Q: How does a binder grip a surface of flexible, oily methionines bordered by charged side chains and exposed backbone? That is the problem at this site on the copper chaperone PCu(A)C from Hyphomicrobiales, and the binder is a nanobody.

Target: MRNFIRILAASAALVYSSTAFAHEFSVGDIVINHPWTRATSPAAKVGGGYFEAVNNGTVDDRLVGASSPAASRVEIHKMEMADGIMKMRPVPDGMAIAGGDKIELAPGGYHLMLIDLTEPIREGDMVPVTLQFEMAGSVEVELVAGALGQAQSDHQGGSALSHDGED

Starting nanobody: QWQLVESGGGLVQAGGSLRLSCTASGFTIINYFTGWYRQTAGNEREWVAFIIPDGSTLYADSVKGRFTISRDNAKNTVYLQMNSLKPEDTAVYYCATIDPSKGGETSWGQGTPVTVSS

Co-folded model of the target and the binder:
């Protein structure tokens, strides 16, 4: 069992490849699952970063920051409804993750913003990101880039519609 | 300087369709969260849809399955395709951008009115 008891392995140098088990990356008692991003259009200067983090320990922790060589800076942001208006706000104090709890970074909620990308993200890219946890320390993860999220114009209701292959 | 200009509003019967456009000038729309809000008389603006820089789209529950947001980067334009329109969709529709690199600063267009008759 590659993932049992490995919660004790706090050495940040150990990075699991994305052979797709439930526990891809860990630091201390924190396990990061399914880190991903999307390809960007060629002119884009910002990208998103998403994952689940589970605190399997009893000590409260906090995701306080992130960095990546793929961008000038990485910030934690939240999309939220305020007074009927969807707003995006930085989260400078980070995200608390109590012992035994989890956090999710996903589109439309909390997410990483990779600001001033050095180059566009392409489908299939592995985008390196270092996550900083207040108690557990730093861990390097790789965001797996999926396809562009936007289908071409002239779509009608239902699920995602096929398009002509642009943006 | 910079601005957002909405167009495509008008009068349409229930069950019909409209496509709204929001064209940006003075900045490149792909680097912004761009979306649509709507406002009925006497009420606060309500969010409708967003498209974010990576192309992901978000919708309010009241419009899911009926409205589609899209972006044409070459025209610096975001569209809202509104299908199966209901009288409750009657509102002034506003385009807005959020700058993710400037702490979420929001900019607004002037609005385009949509009336759905029963």
């Amino acid at each position: 069992m590659r993932n049992f008891i490995r919660i004790l392995a706090a050495s940040a140098a150990l990075v699991y490849s994305s052979t797709a088990f439930a526990h891809e990356f860990s630091v201390g008692d924190i396990v990061i699952n399914h880190p991903w991003t999307r390809a960007t259009s060629p002119a884009a200067k910002v990208g998103g970063g998403y994952f689940e983090a589970v605190n399997n320990g009893t000590v409260d922790d906090r995701l306080v920051g992130a960095s990546s060589p793929a961008a000038s800076r990485v910030e934690i942001h939240k999309m939220e409804m305020a007074d009927g208006i969807m707003k995006m706000r930085p989260v400078p104090d980070g995200m608390a993750i109590a012992g035994g709890d989890k956090i999710e970074l996903a589109p439309g909620g909390y997410h990483l913003m990779l600001i001033d990308l050095t180059e566009p993200i392409r489908e299939g890219d592995m985008v390196p990101v270092t996550l900083q946890f207040e108690m557990a320390g730093s861990v390097e993860v790789e965001l797996v880039a999926g396809a562009l999220g936007q289908a071409q114009s002239d779509h009608q209701g239902g699920s995602a519609l096929s398009h002509d292959g642009e943006d | 300087q910079w601005q957002l200009v909405e167009s495509g509003g008008g009068l349409v019967q229930a069950g019909g369709s409209l496509r709204l456009s929001c064209t940006a000038s003075g900045f490149t729309i792909i680097n912004y969260f761009t979306g649509w809000y709507r406002q009925t008389a006497g009420n606060e603006r309500e969010w409708v849809a967003f498209i974010i820089p990576d192309g992901s789209t978000l919708y309010a529950d009241s419009v899911k399955g009926r409205f589609t947001i899209s972006r044409d980067n070459a025209k610096n334009t975001v569209y809202l395709q509104m299908n199966s329109l209901k009288p409750e969709d009657t509102a002034v529709y506003y385009c807005a951008t959020i700058d993710p690199s400037k702490g979420g600063e929001t900019s607004w267009g002037q609005g385009t009115p949509v009336t759905v008759s029963s």

A: Every structure and binding effect here is a prediction model's presumably sensible guess, and none is a measurement. Numbering runs sequentially along each chain, without an antibody scheme.

At the start, the nanobody's CDR1 loop meets the target around Lys45, CDR2 lies by target Arg38 and Met79, and CDR3 covers target Val46, Met88 and Met113. Framework residues Tyr37, Trp47 and Trp108 rest against the target stretch from Met81 to Met86. Each variant is made from, and compared with, the working design, meaning the best so far.

Q: What does D54G/G55D/S101G do to the nanobody?

A: Computed binding stays about level, so the start remains the working design. In CDR2, Gly54 gives up the aspartate's hydrogen bonds to target Tyr50 and Gly149, while Asp55 settles against target Leu148 and Gly149. In CDR3, Gly101 loses a backbone hydrogen bond to target Arg73. The nanobody shifts, bringing its Pro53 against target Gly47 and Met113, which may offset the losses.

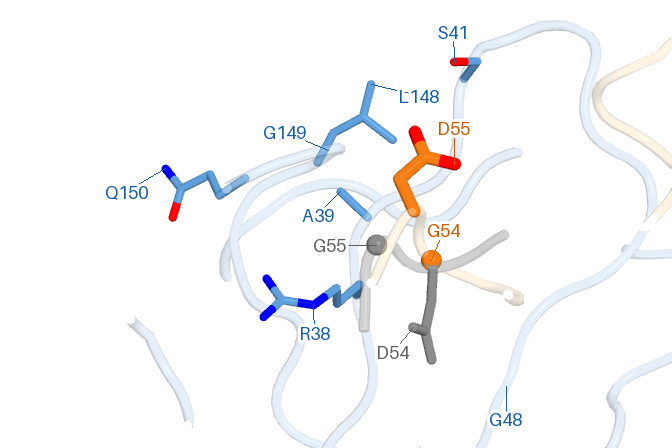
D54G/G55D near target Arg38, Leu148 and Gly149, with old side chains gray, new ones orange and target residues blue. Throughout, dashed lines are the polar contacts of just the one model drawn; the text counts only contacts that most of the models share.

Q: What about P53I/S101R?

A: Computed binding goes up, and this becomes the working design. In a shifted pose, Ile53 extends the proline's contact with target Val46 to Gly47 and Met113. Arg101 keeps the backbone hydrogen bond to target Arg73 and adds packing against target Val46 and Ile115. Both cover more nonpolar surface, a plausible benefit, though their contributions cannot be separated.

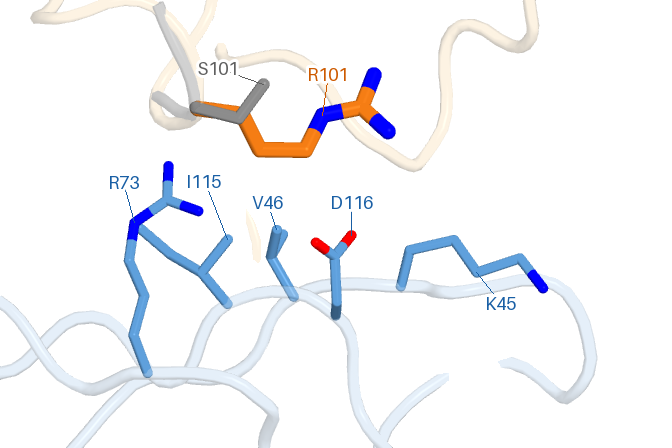
S101R beside target Val46, Arg73 and Ile115.

Q: And F33D, in CDR1?

A: It is inferior by the score, so Phe33 stays. The ring lies across target Met79, Met88 and Met113, whereas aspartate only grazes the first two. Methionine pairs well with aromatic rings, and a short, charged side chain probably leaves this patch poorly covered. A new contact between binder Ser56 and target Pro107 does not make up the difference.

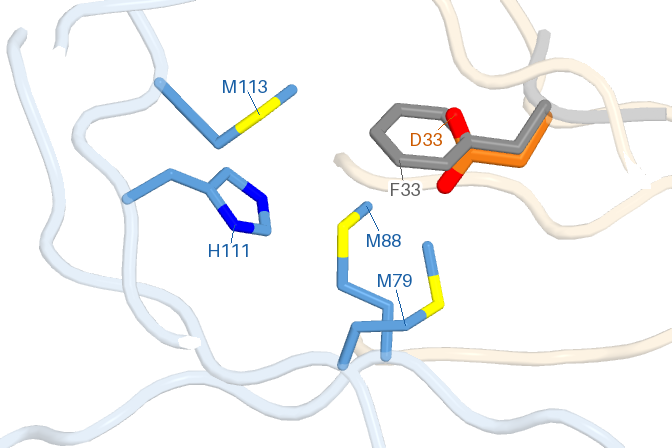
F33D facing target Met79, Met88 and Met113.

Q: How does N31F fare in the same loop?

A: Computed binding goes down sharply, and the substitution is dropped. Asn31 rests against target Lys45 and hydrogen-bonds to its backbone. With phenylalanine, the nanobody cannot be placed reliably, so there are no new contacts to interpret. A bulky ring unable to make that bond may simply not suit this polar edge.

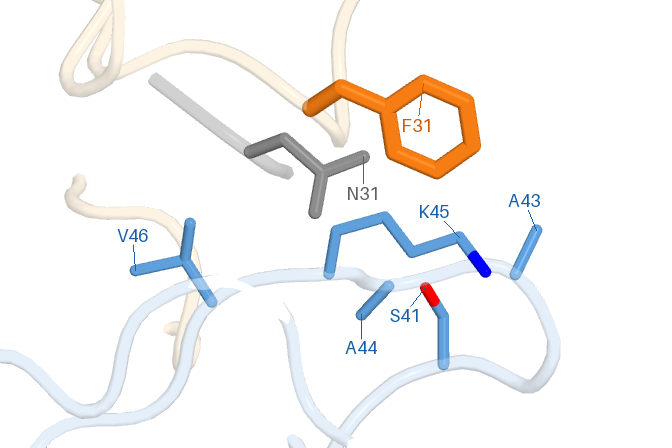
N31F near target Ala44, Lys45 and Val46.

Q: What happens with I53P/S56N?

A: The score is about the same, and the working design stands. Restoring proline loses the contacts with target Gly47 and Met113. However, Asn56 hydrogen-bonds to target Arg38 and packs against it and Pro107, both of which serine only skims. The shifted pose also brings binder Leu58 onto target Met79 and Pro107, so gains and losses may cancel.

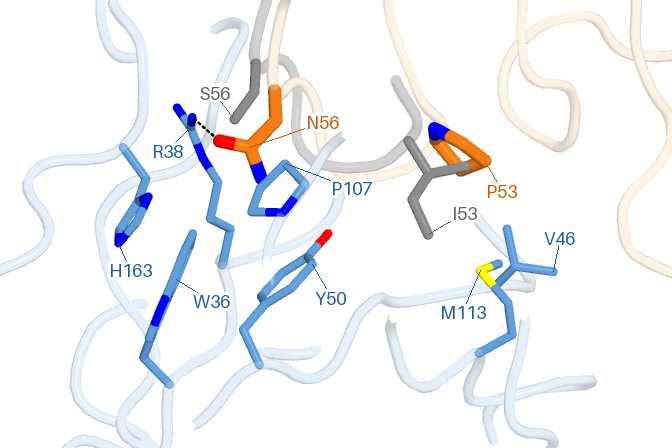
I53P/S56N with target Arg38, Val46, Pro107 and Met113.

Q: What does F50M do in CDR2?

A: This variant is superior by the score and is carried forward. In the preceding working design, binder Phe50 packs against target Met79 alone. Met50 reaches both Met79 and Met86 as the pose adjusts. A flexible nonpolar chain probably fits between these methionines more comfortably than a rigid ring does.

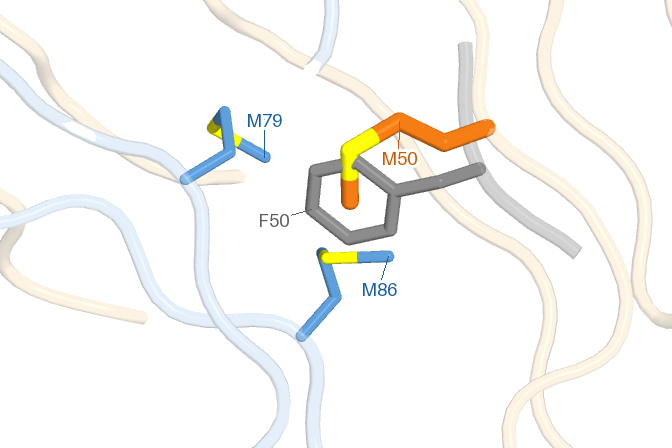
F50M beside target Met79 and Met86.

Q: And I52L, close by?

A: Computed binding is essentially unchanged, so Ile52 remains. Isoleucine sits against target Pro107, while leucine only brushes Pro107 and Gly108. The side chains are equal in size and differ in branching, and the looser contact seems to cost little.

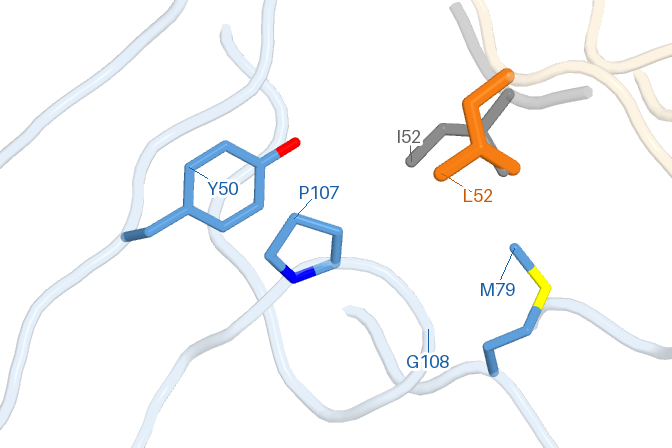
I52L near target Pro107 and Gly108.

Q: How does D99I/G104W turn out in CDR3?

A: Computed binding goes down, and neither substitution is kept. Trp104 spreads over target His77, Met88, Pro90 and Met113, where glycine hardly reaches Met88. Ile99 loses the aspartate's faint contact with that methionine. Meanwhile the pose moves, and binder Pro100 comes away from target Val46 and Met88. The tryptophan may be displacing useful packing, though Ile99 could also disturb the loop.

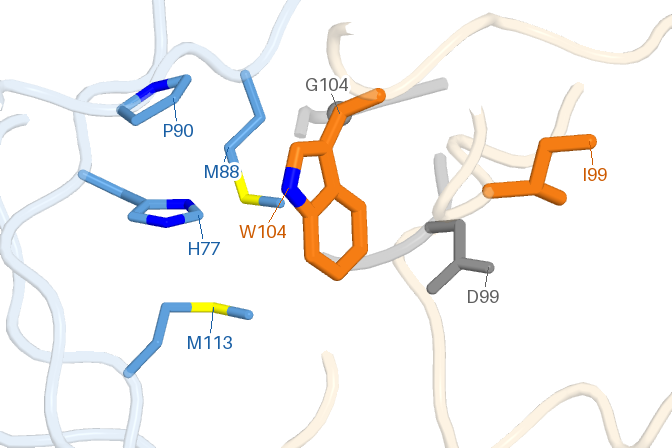
D99I/G104W with target His77, Met88, Pro90 and Met113.

Q: What comes of I30S/G103R?

A: It roughly ties with the working design and is not adopted. Ser30 exchanges the isoleucine's packing against target Ala43 and Ala44 for a hydrogen bond to target Ser41. Arg103 leans on target Pro90, which glycine scarcely meets, and the shifted pose lets binder Asn31 bond to the backbone of target Ala43. It looks like an even trade.

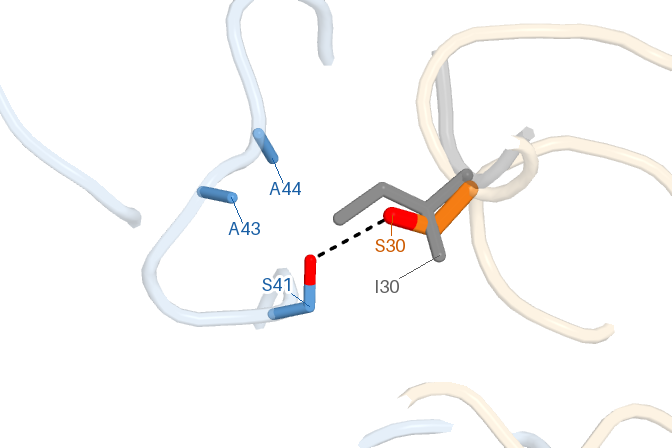
I30S beside target Ser41, Ala43 and Ala44.

Q: What about M50D/D99S?

A: That variant is far inferior by the score and is set aside. Asp50 still touches target Met86 but loses Met79, and Ser99 has no lasting target contact. As the nanobody moves, its Trp47 loses a backbone hydrogen bond to target Gly84, and its Ile98 leaves target Met88. Burying a charge among methionines is the likeliest cause, although Ser99 may contribute.

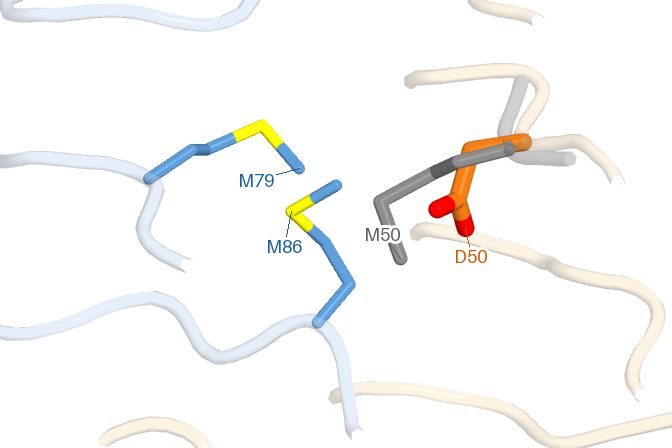
M50D facing target Met79 and Met86.

Q: And N31M/M50V?

A: Computed binding goes down a long way, so Asn31 and Met50 stay. Met31 still lies against target Lys45 but lacks the hydrogen bond to its backbone. Val50, apparently too short, holds neither target Met79 nor Met86. Binder Pro100 and Arg101 also slip off target Val46 in the altered pose. Either substitution could account for much of the drop.

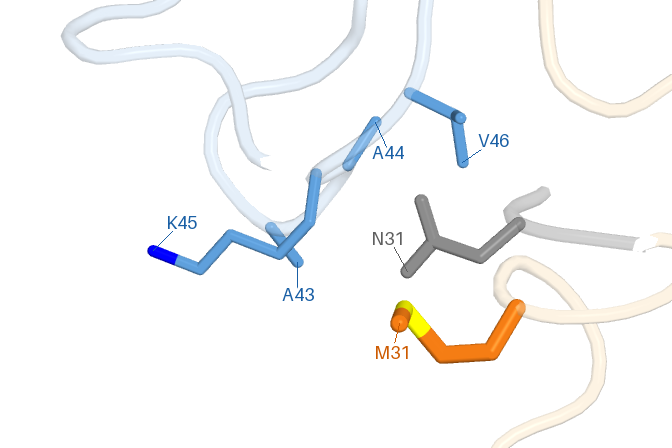
N31M near target Ala44 and Lys45.

Q: What does N31D/I52L do?

A: Computed binding goes up, and both substitutions enter the working design. With a shift in pose, Asp31 hydrogen-bonds to the backbone of target Val46 as well as Lys45, and adds packing against Val46. Leu52 rests on target Pro107, as isoleucine does. Since I52L alone is neutral in the same background, Asp31 probably supplies the gain. Its carboxylate can accept bonds from neighbouring backbone NH groups, and the nearby lysine's positive charge may help.

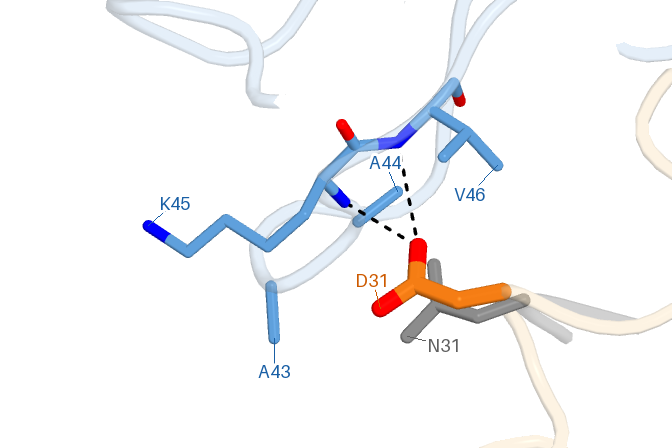
N31D alongside target Ala44, Lys45 and Val46.

Q: How about G55H/P100H?

A: By the score it is inferior, and it is not kept. His55 makes firmer contact than glycine with target Leu148 and Gly149. His100 retains target Met88 and Met113 but loses Val46. Next to it, binder Arg101 loses its packing against target Val46 and Ile115 and its bond to Arg73. Proline's rigid ring may be what holds this part of CDR3 in place.

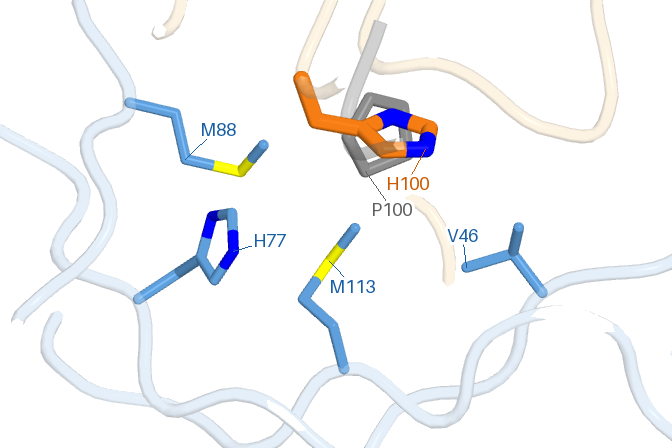
P100H among target Val46, Met88 and Met113.

Q: What is the result of I29L/I30V/T34V, all in CDR1?

A: The variant is superior by the score and becomes the working design. Positions 29 and 34 make no persistent target contact before or after. Val30 keeps target Ala44 but loses Ser41, and binder Ile53 regains contact with target Met113. These contacts do not clearly explain the gain; better packing within the nanobody is one possibility.

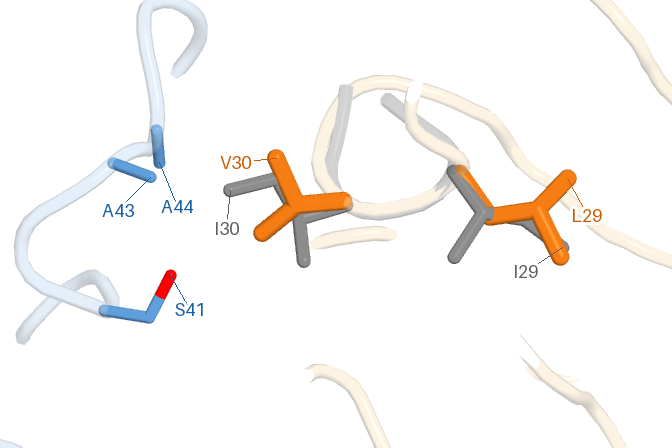
I29L/I30V near target Ser41, Ala43 and Ala44.

Q: And I53Y/P100H?

A: Computed binding goes down steeply, leaving the working design as it is. Tyr53 touches target Val46, Gly47 and Met113, just as isoleucine does, while His100 again loses Val46. The pose changes, separating binder Phe33 from target Met113, binder Met50 from target Met79, and binder Arg101 from target Val46. Two larger rings may crowd the centre of the interface, but neither is tested alone.

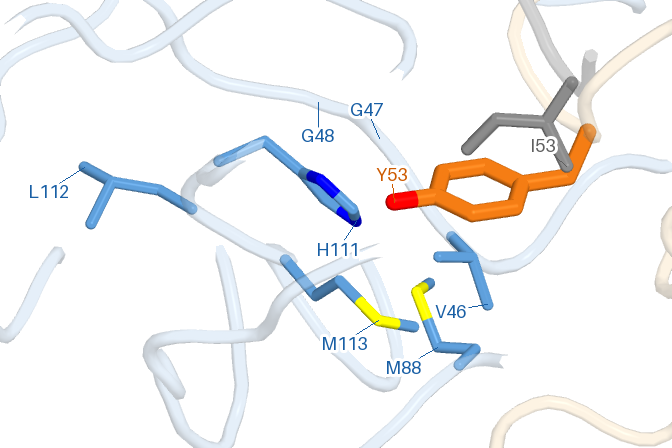
I53Y beside target Val46, Gly47 and Met113.

Q: What does D54W do?

A: It comes out inferior by the score, so Asp54 stays. Tryptophan preserves the hydrogen bonds to target Tyr50 and Gly149 and adds packing against target Gly47, Gly48, Tyr50 and Met113. However, it loses the salt bridge that Asp54 now makes with target Arg38, and binder Ile53 loses target Gly47 and Met113. Because the earlier variant containing D54G holds level, displacement of Ile53 may matter as much as the missing charge.

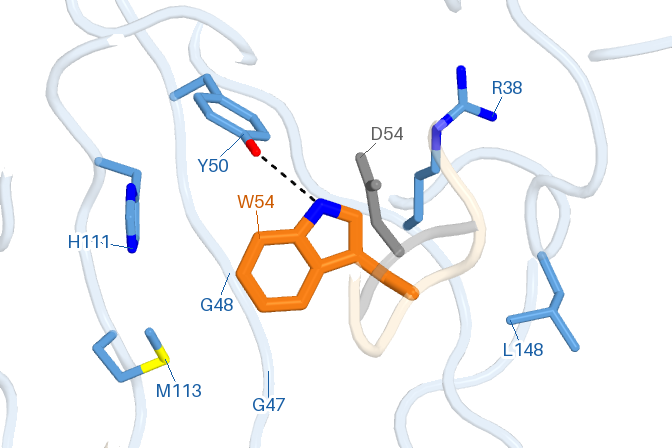
D54W with target Arg38, Gly47, Tyr50 and Met113.

Q: What about D31N/M50F/I53P, which restores three starting residues?

A: Computed binding goes down by a large margin, and the reversions are discarded. Asn31 loses the packing and backbone bond at target Val46, and Pro53 loses target Gly47 and Met113. Phe50 touches both target Met79 and Met86 here, so any advantage of methionine probably lies in fit more than reach. A new bond from binder Ser56 to target Arg38 does not compensate.

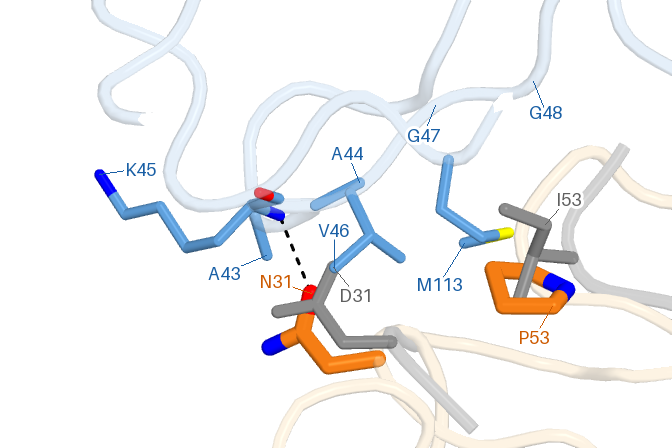
D31N/I53P near target Lys45, Val46, Gly47 and Met113.

Q: Which design is best overall?

A: It is the one carrying I29L/I30V/N31D/T34V/F50M/I52L/P53I/S101R. It is far superior to the start by the score, and its interface is predicted with confidence.

Final nanobody: QWQLVESGGGLVQAGGSLRLSCTASGFTLVDYFVGWYRQTAGNEREWVAMILIDGSTLYADSVKGRFTISRDNAKNTVYLQMNSLKPEDTAVYYCATIDPRKGGETSWGQGTPVTVSS

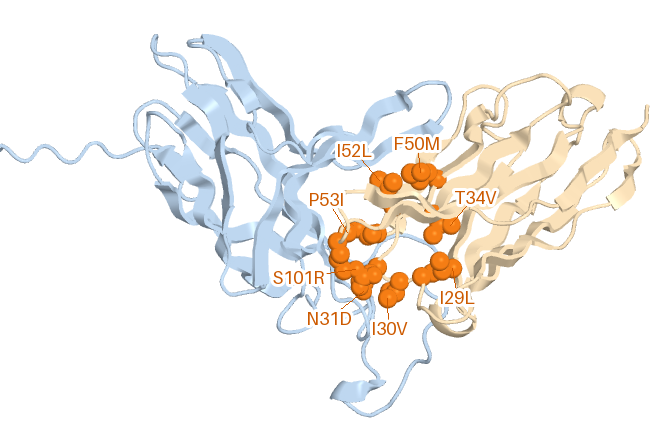
The whole final complex, with the target pale blue, the binder pale orange and side chains that differ from the start as orange spheres.

Q: What does this target want from a binder?

A: The predictions favor a closely fitted nonpolar centre. On the binder, that means aromatic Phe33 over target Met79, Met88 and Met113, flexible Met50 against target Met79 and Met86, and compact Ile53 and Pro100 around target Val46 and Met113. Framework Tyr37, Trp47 and Trp108 hold the stretch around target Ile85, although no variant tests them.

At the rim, they favor small polar groups with specific partners: binder Asp31 for the backbone of target Lys45 and Val46 and, less decisively, binder Asp54 for target Arg38 and Tyr50. Binder Arg101 adds packing on target Val46, while binder positions 30, 52, 56 and 103 appear more tolerant.

They disfavor aspartate at binder positions 33 and 50 and hydrophobic replacements at 31. Variants with a short valine at 50, or large rings at 53, 54, 100 or 104, also lose computed binding, though much of this evidence comes from combined substitutions. Added contact seems to pay only when the neighbouring residues keep their hold on the nonpolar centre.